Biochemist: The target is an ABM domain-containing protein from an Acidimicrobiales bacterium.

Its sequence: MTVTITIAFEAGEGCRDELVDAMIGVIPDTQAFEGCENIRFVESVDQPGSLLLVEDWASIEHYQRYKAWRAESGTSVLSKGLVKGTPETQVFNPLL

The starting minibinder: NKKDGEPIDEKEFNYYANEFISILQKLKKELKENGYSAKYRKKFFDTYSDFSRFMREKFGLKGVVLFVNEVEKKDPEAYQLLSAQ

Structure prediction before any mutation:
């Protein structure tokens, strides 16, 4: 069953441009991963540096394999210290 | 070692998963005590990556998937701090 993943995160002070560039640089690898169907990367209109990834995956198992790959390869952008606080990841079932 | 199509020895898996999660929880505490600084975020995530690689080598792809799931189940806060992209 298809799932939608959201990851909300805040850029560290002075880090917005570097974080955005780094994320754009790794998204093609995510898009190519088995089961990735769509990714949108967006920024809050009212709060620069408040960022959101919205991803559609063929199943939760496909997303879990992707996460395992990022974990073992050590290639997560969010680990680079360019964010402040804790990212928030949520998983949704489609209603449409 | 044995790979993706083979059964995982649950006792051996649980031994390593529990040990690794215990260590990650100590590193999470250290991270919080040091203000979530970039240095301690990197230490936390690099250790998680090393453990994940170990689980892949030891138990195959299924092993690393199960390990990541076990982190989320046992410590949701640590899991959110380690959210991948």
């Amino acid at each position: 069953m298809t799932v939608t993943i959201t990851i909300a995160f805040e850029a560290g002070e002075g880090c917005r441009d570097e974080l955005v560039d780094a994320m754009i640089g790794v998204i093609p690898d995510t898009q190519a991963f088995e089961g990735c169907e769509n990714i949108r990367f967006v920024e809050s209109v009212d709060q620069p540096g408040s960022l959101l990834l919205v991803e559609d995956w063929a199943s939760i198992e496909h997303y879990q394999r992707y996460k395992a790959w990022r974990a073992e390869s050590g290639t997560s952008v969010l680990s680079k210290g360019l964010v402040k606080g804790t990212p928030e990841t949520q998983v949704f079932n489609p209603l449409l | 070692n044995k790979k993706d199509g083979e059964p995982i020895d649950e006792k051996e898996f649980n031994y390593y998963a529990n040990e690794f999660i215990s260590i990650l929880q100590k590193l999470k505490k250290e991270l919080k005590e040091n203000g979530y600084s970039a240095k301690y975020r990197k230490k936390f995530f690099d250790t998680y990556s090393d453990f994940s690689r170990f689980m892949r080598e030891k138990f195959g792809l299924k092993g690393v998937v199960l390990f990541v799931n076990e982190v989320e189940k046992k410590d949701p806060e640590a899991y959110q701090l380690l959210s991948a992209q």

Structural biologist: Every structure and binding effect here is a model's prediction, with nothing measured.

Biochemist: What happens with T47S in binder helix 2 and Q80N in helix 4?

Structural biologist: Predicted binding is greatly reduced, so the starting design remains our reference, the best so far. Binder Thr47 has no stable contact, while Gln80 rests against target Thr89 and hydrogen-bonds to its backbone. The variant cannot be placed reliably, and neither edit can be singled out.

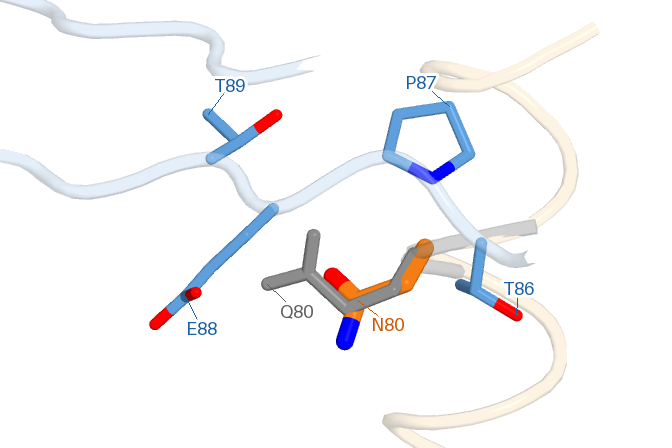
Q80N overlaid on the earlier pose, with the old side chain gray, the new one orange, and target Thr86, Pro87, Glu88 and Thr89 blue. Each close-up shows one of several predicted models, with close polar atoms joined by dashes; a bond that most other predictions lack is treated as absent in the text.

Biochemist: And R56P in helix 2 with V68Y in helix 3?

Structural biologist: That variant is far inferior by the score. In the reference, binder Arg56 forms a salt bridge with target Glu72, and Val68 grazes target Lys67, Ala68 and Ala71. The new pose is uncertain. Proline removes the charge and may disrupt the helix, while tyrosine may crowd the target.

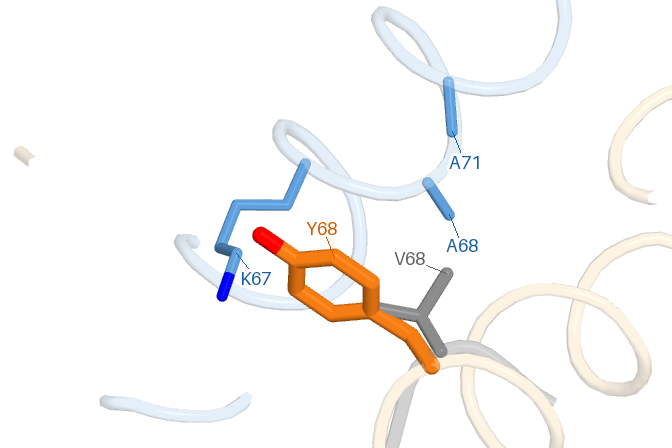
V68Y overlaid on the earlier pose, beside target Lys67, Ala68 and Ala71.

Biochemist: What about Q85W, at the binder's C-terminus?

Structural biologist: It is predicted to be severely damaging. Gln85 lies against target Met23 and Leu53 and hydrogen-bonds to Glu55 and Tyr66, while its backbone bonds to Ser76 and Val77. With tryptophan, no dependable pose emerges, perhaps because the double ring is too bulky for this pocket.

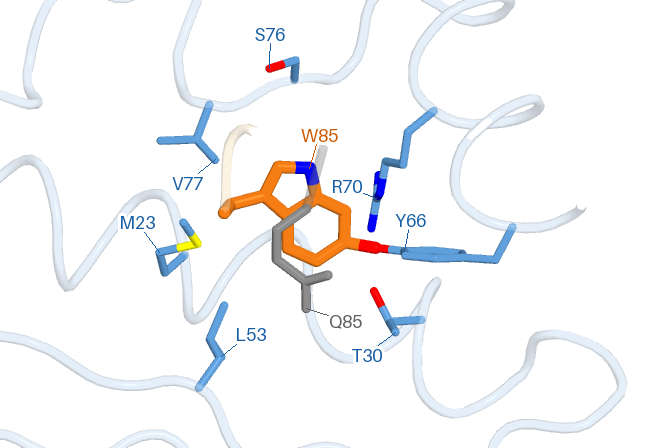
Q85W among target Met23, Leu53, Tyr66, Ser76 and Val77.

Biochemist: How does V65I in helix 3 fare?

Structural biologist: Predicted binding is improved, and this becomes the reference. Valine touches target Arg65; isoleucine also reaches Gln64, and binder Val64 gains contact with target Glu72. The extra carbon probably covers the target helix more fully.

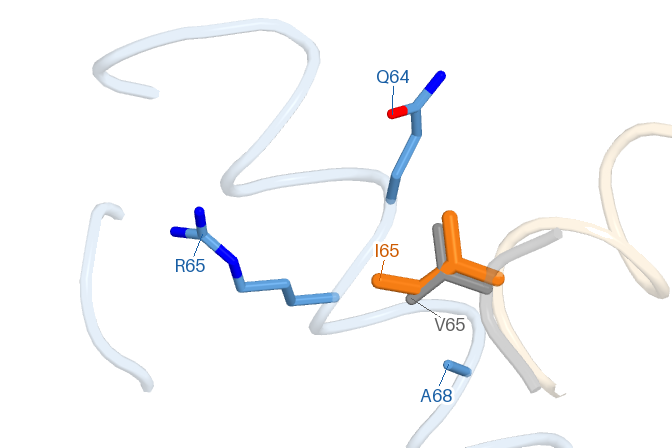
V65I beside target Gln64, Arg65 and Ala68.

Biochemist: And R41M in helix 2?

Structural biologist: It is superior by the score and is carried forward. Arginine's hydrogen bonds to the backbone of target Val83 and Gly85 give way to methionine lying against Gly81. Binder Gln85 also picks up target Thr30. An uncharged side chain may settle more easily against this loop.

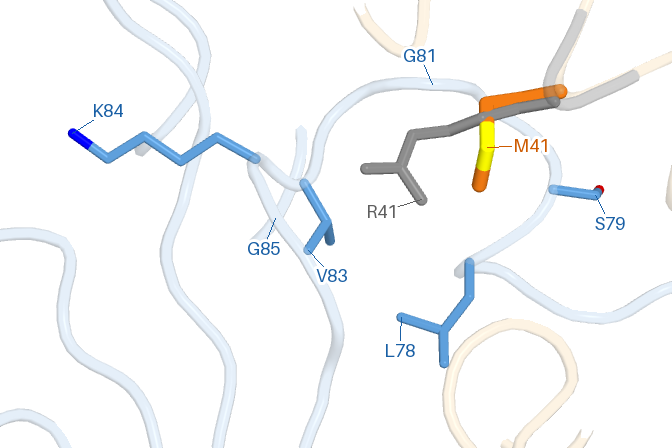
R41M near target Gly81, Val83 and Gly85.

Biochemist: What does F45H do, one helical turn along?

Structural biologist: The edit is predicted to be advantageous and joins the reference. Phenylalanine contacts target Ser76, Leu78 and Ser79; histidine keeps the latter two, and binder Gln80 gains target Thr86. A smaller, more polar ring may suit the nearby serines, though the contacts alone don't explain the gain.

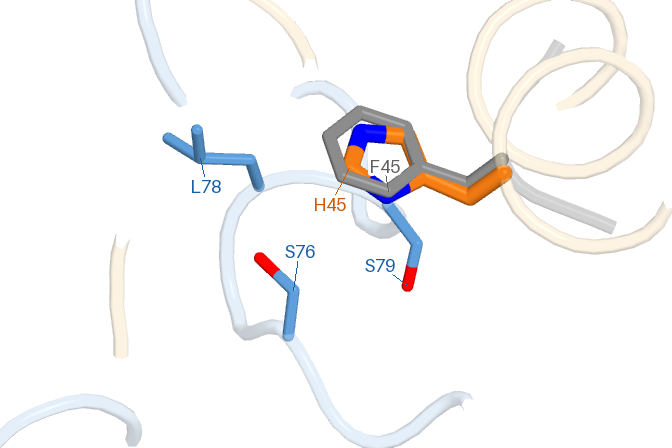
F45H beside target Ser76, Leu78 and Ser79.

Biochemist: And A84G in the binder's tail?

Structural biologist: Predicted binding is essentially unchanged, so alanine stays. Its contact with target Leu78 dwindles to a graze with glycine, and binder Gln85 loses its backbone hydrogen bond to target Ser76. Neither interaction seems essential.

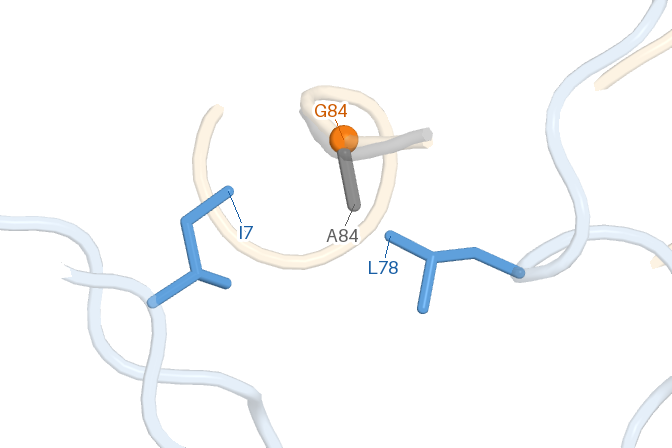
A84G near target Ile7 and Leu78.

Biochemist: What about M41A and V68I together?

Structural biologist: The pair improves predicted binding, and both enter the reference. Methionine in the preceding reference touches target Leu78, Ser79 and Gly81; alanine retains only Ser79. Isoleucine sits against target Lys67 and Ala68, which valine only skims. Closer packing there could explain the gain, but neither edit is isolated.

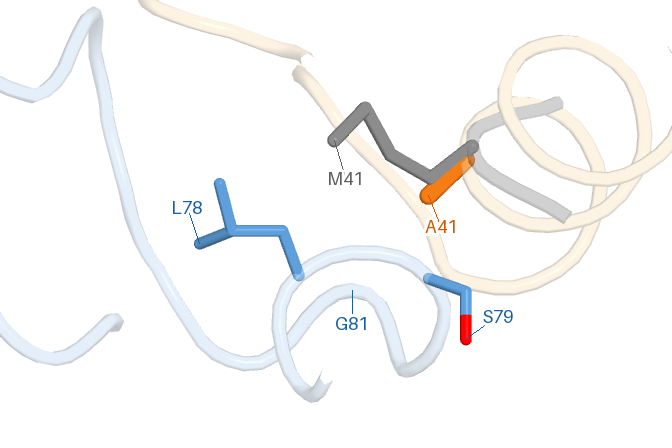
M41A beside target Leu78, Ser79 and Gly81.

Biochemist: How does S49Y in helix 2 compare?

Structural biologist: It is inferior by the score and is dropped. Serine hydrogen-bonds to the backbone of target Ala71, whereas tyrosine lies against Ala71 and Gly74. Binder Lys42 loses its backbone bond to target Ser79, and binder Ser52 and Gln85 lose packing with target Glu72 and Thr30, respectively. The ring may wedge the surfaces apart.

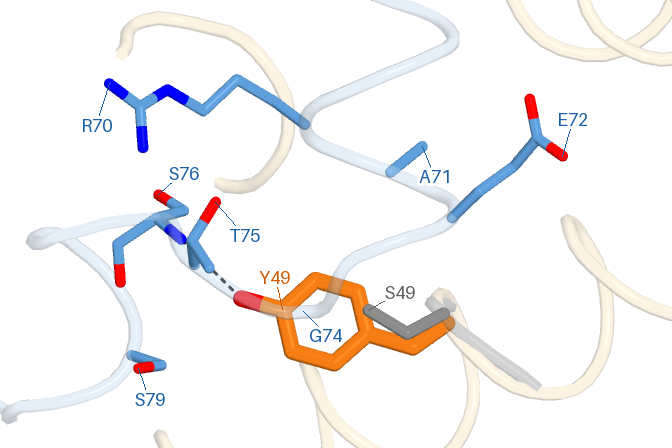
S49Y near target Ala71, Glu72, Gly74 and Ser79.

Biochemist: And its neighbor, with Y48N?

Structural biologist: That is predicted to be tolerated, though it is not kept. Tyrosine covers target Ala71, which asparagine hardly reaches, while binder Tyr36 gains contact with target Lys84. The ring at position 48 appears dispensable.

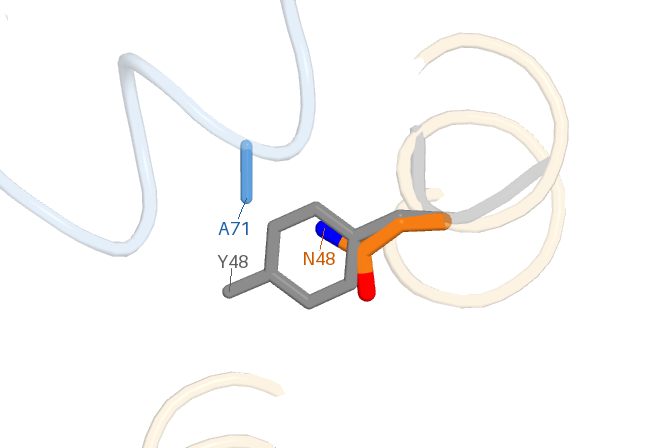
Y48N beside target Ala71.

Biochemist: What of Y36F, in the loop before helix 2?

Structural biologist: The variant is about level by the score, so the reference stands. Both rings lie on target Gly85, suggesting that the hydroxyl adds little.

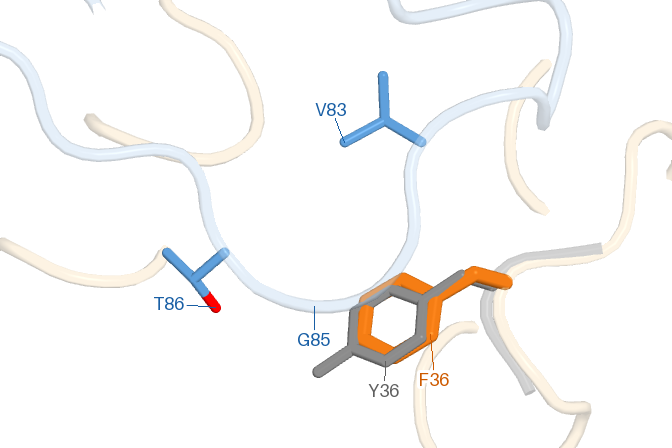
Y36F near target Val83, Gly85 and Thr86.

Biochemist: Back at the C-terminus, what does Q85A do?

Structural biologist: It leaves predicted binding about the same, and glutamine stays. Alanine gives up packing with target Met23, Thr30 and Leu53 and hydrogen bonds to Thr30, Glu55 and Tyr66. It keeps the backbone bonds to Ser76 and Val77 and touches Leu78. New contacts from binder Ser83 to target Ser76 and binder Ala84 to target Lys67 may compensate.

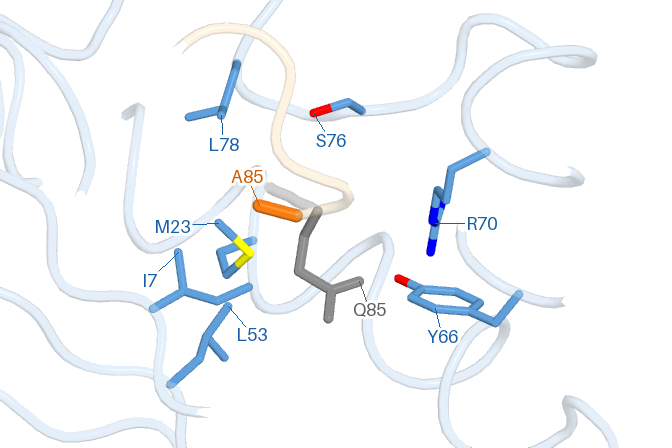
Q85A among target Met23, Leu53, Tyr66, Ser76 and Leu78.

Biochemist: And Q80N by itself?

Structural biologist: It is predicted to be tolerated, without displacing the reference. The shorter amide keeps both hydrogen bonds to target Thr89, while its packing shifts from Thr86, Glu88 and Thr89 to Pro87. Binder Glu77 gains target Thr86. This casts suspicion on T47S or the combination in the earlier pair, although the reference has since changed.

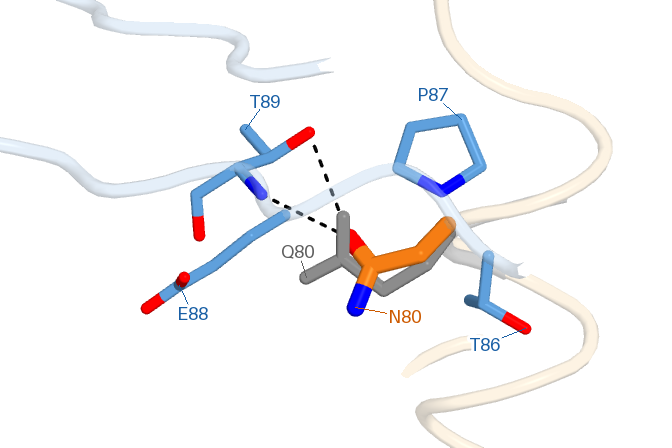
Q80N beside target Thr86, Pro87, Glu88 and Thr89.

Biochemist: What happens with I68E in helix 3?

Structural biologist: Predicted binding is sharply reduced, so isoleucine stays. Glutamate still touches target Lys67 but trades packing against Ala68 for a hydrogen bond to its backbone. Binder Ala84 gains target Lys67, yet binder Ala41 and Lys42 lose target Ser79, and binder Ser52 loses target Glu72. Partly burying a charge is probably costly here, even beside a lysine.

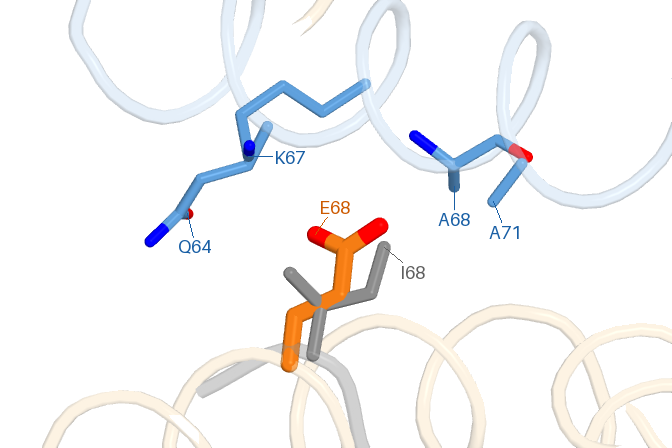
I68E near target Gln64, Lys67, Ala68 and Ala71.

Biochemist: And Q85Y in the tail?

Structural biologist: By the score it is comparable to the reference, which stands. Tyrosine keeps glutamine's packing and adds target Ile7 and Val26, retaining the hydrogen bonds except that to Tyr66. Binder His45 also bonds to target Ser76, and binder Ala84 meets target Pro87. The pocket seems to accept a single ring, but the added contacts bring no clear predicted benefit.

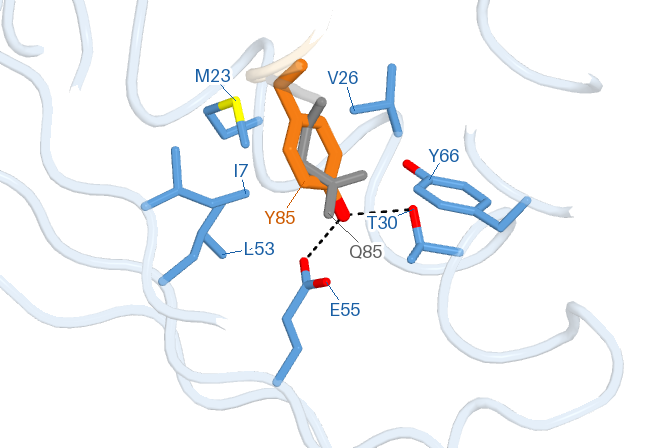
Q85Y among target Ile7, Met23, Val26, Thr30, Leu53, Glu55 and Tyr66.

Biochemist: How about A41S in helix 2?

Structural biologist: Predicted binding is effectively unchanged, and alanine remains. Both small side chains rest against target Ser79, and the hydroxyl finds no new partner.

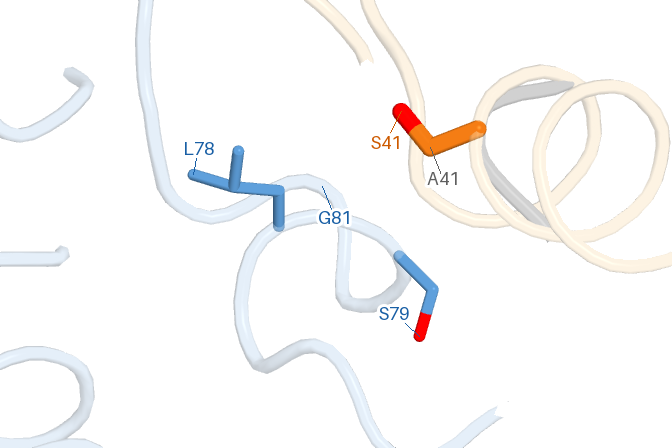
A41S beside target Leu78, Ser79 and Gly81.

Biochemist: And V64T in helix 3?

Structural biologist: The edit is predicted to be tolerated but is not adopted. Threonine, similar in shape to valine, keeps the contacts with target Ala68 and Glu72 and adds a hydrogen bond to Glu72. That bond may only repay the cost of shedding water.

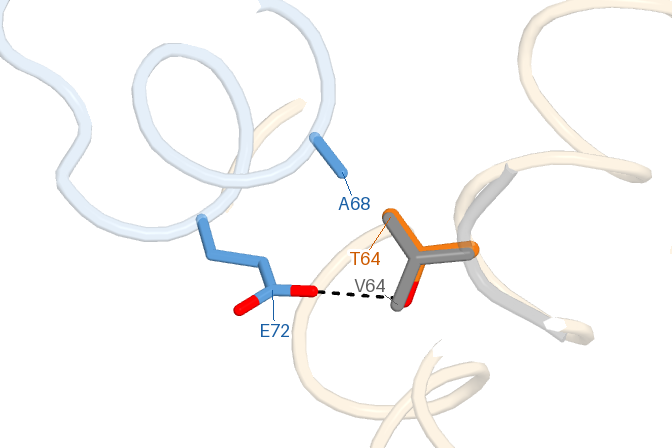
V64T beside target Ala68 and Glu72.

Biochemist: What does A38P do, early in helix 2?

Structural biologist: It roughly ties by the score, leaving the reference as it is. Either residue only brushes target Ser79, Lys80 and Gly81. Proline often fits at the start of a helix, which may be why it passes here.

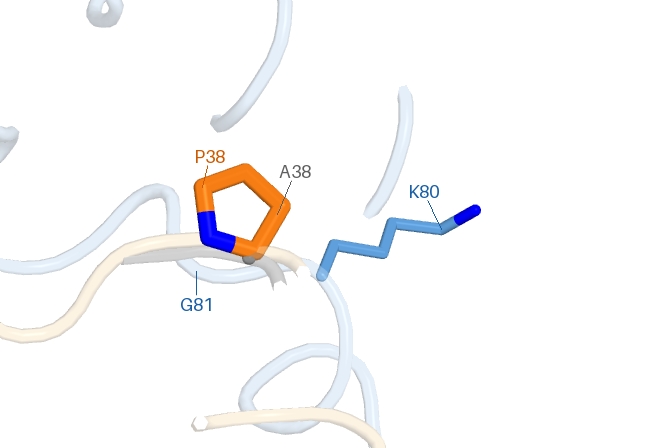
A38P near target Lys80 and Gly81.

Biochemist: And Y36G combined with Q80N?

Structural biologist: Together they are predicted to be highly damaging, and neither is kept. Glycine loses the ring's contact with target Gly85 and scarcely reaches Gly81. Asn80 touches target Pro87 but lacks the hydrogen bonds to Thr89. Binder Ile65 loses target Arg65, though binder Ser49 gains a bond to the backbone of target Glu72. Since Q80N alone is tolerated on this reference, Y36G or the combination is the likely cause, perhaps through a looser binder loop.

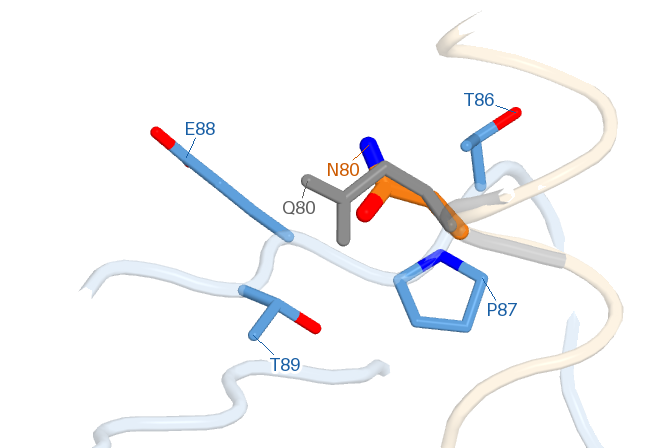
Q80N in the paired variant, beside target Thr86, Pro87, Glu88 and Thr89.

Biochemist: Which design is best overall?

Structural biologist: The one carrying R41A, F45H, V65I and V68I relative to the start. Its predicted binding is greatly improved, and its interface is modelled with confidence.

Its sequence: NKKDGEPIDEKEFNYYANEFISILQKLKKELKENGYSAKYAKKFHDTYSDFSRFMREKFGLKGVILFINEVEKKDPEAYQLLSAQ

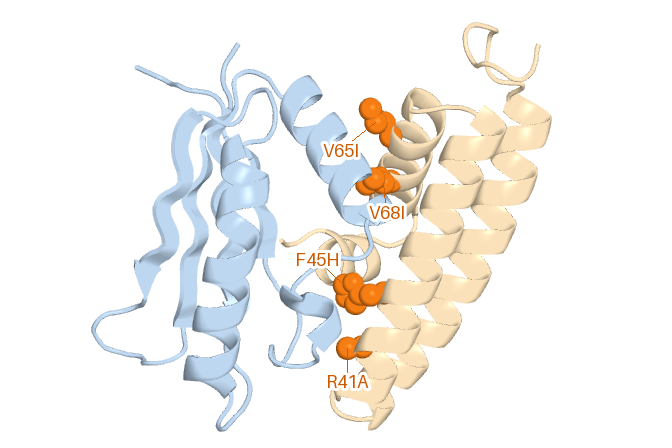
The final complex, with the target pale blue, the binder pale orange and side chains that differ from the start as orange spheres.

Biochemist: What does this target want from a binder?

Structural biologist: The predictions favor hydrophobic packing along the target helix at Gln64, Arg65, Lys67 and Ala68, supplied by isoleucines at binder positions 65 and 68, though the gain with Ile68 comes in a paired edit. Farther along, a small binder Ser49 bonds to the backbone of target Ala71, and binder Ser52, Arg53 and Arg56 engage target Glu72, although those three are never varied singly. Near target Leu78 and Ser79, the predictions favor histidine at binder position 45 and an uncharged residue at 41, where alanine or serine suffices.

An aromatic ring at binder position 36 appears to suit target Gly85, and an amide at 80 suits target Thr89. Binder position 85 accepts glutamine, alanine or tyrosine, each keeping backbone bonds to target Ser76 and Val77.

In the binder, the predictions argue against glutamate at 68, tyrosine at 49 and tryptophan at 85, and against the pairs T47S with Q80N, R56P with V68Y, and Y36G with Q80N. An extra contact or hydrogen bond does not by itself improve predicted binding.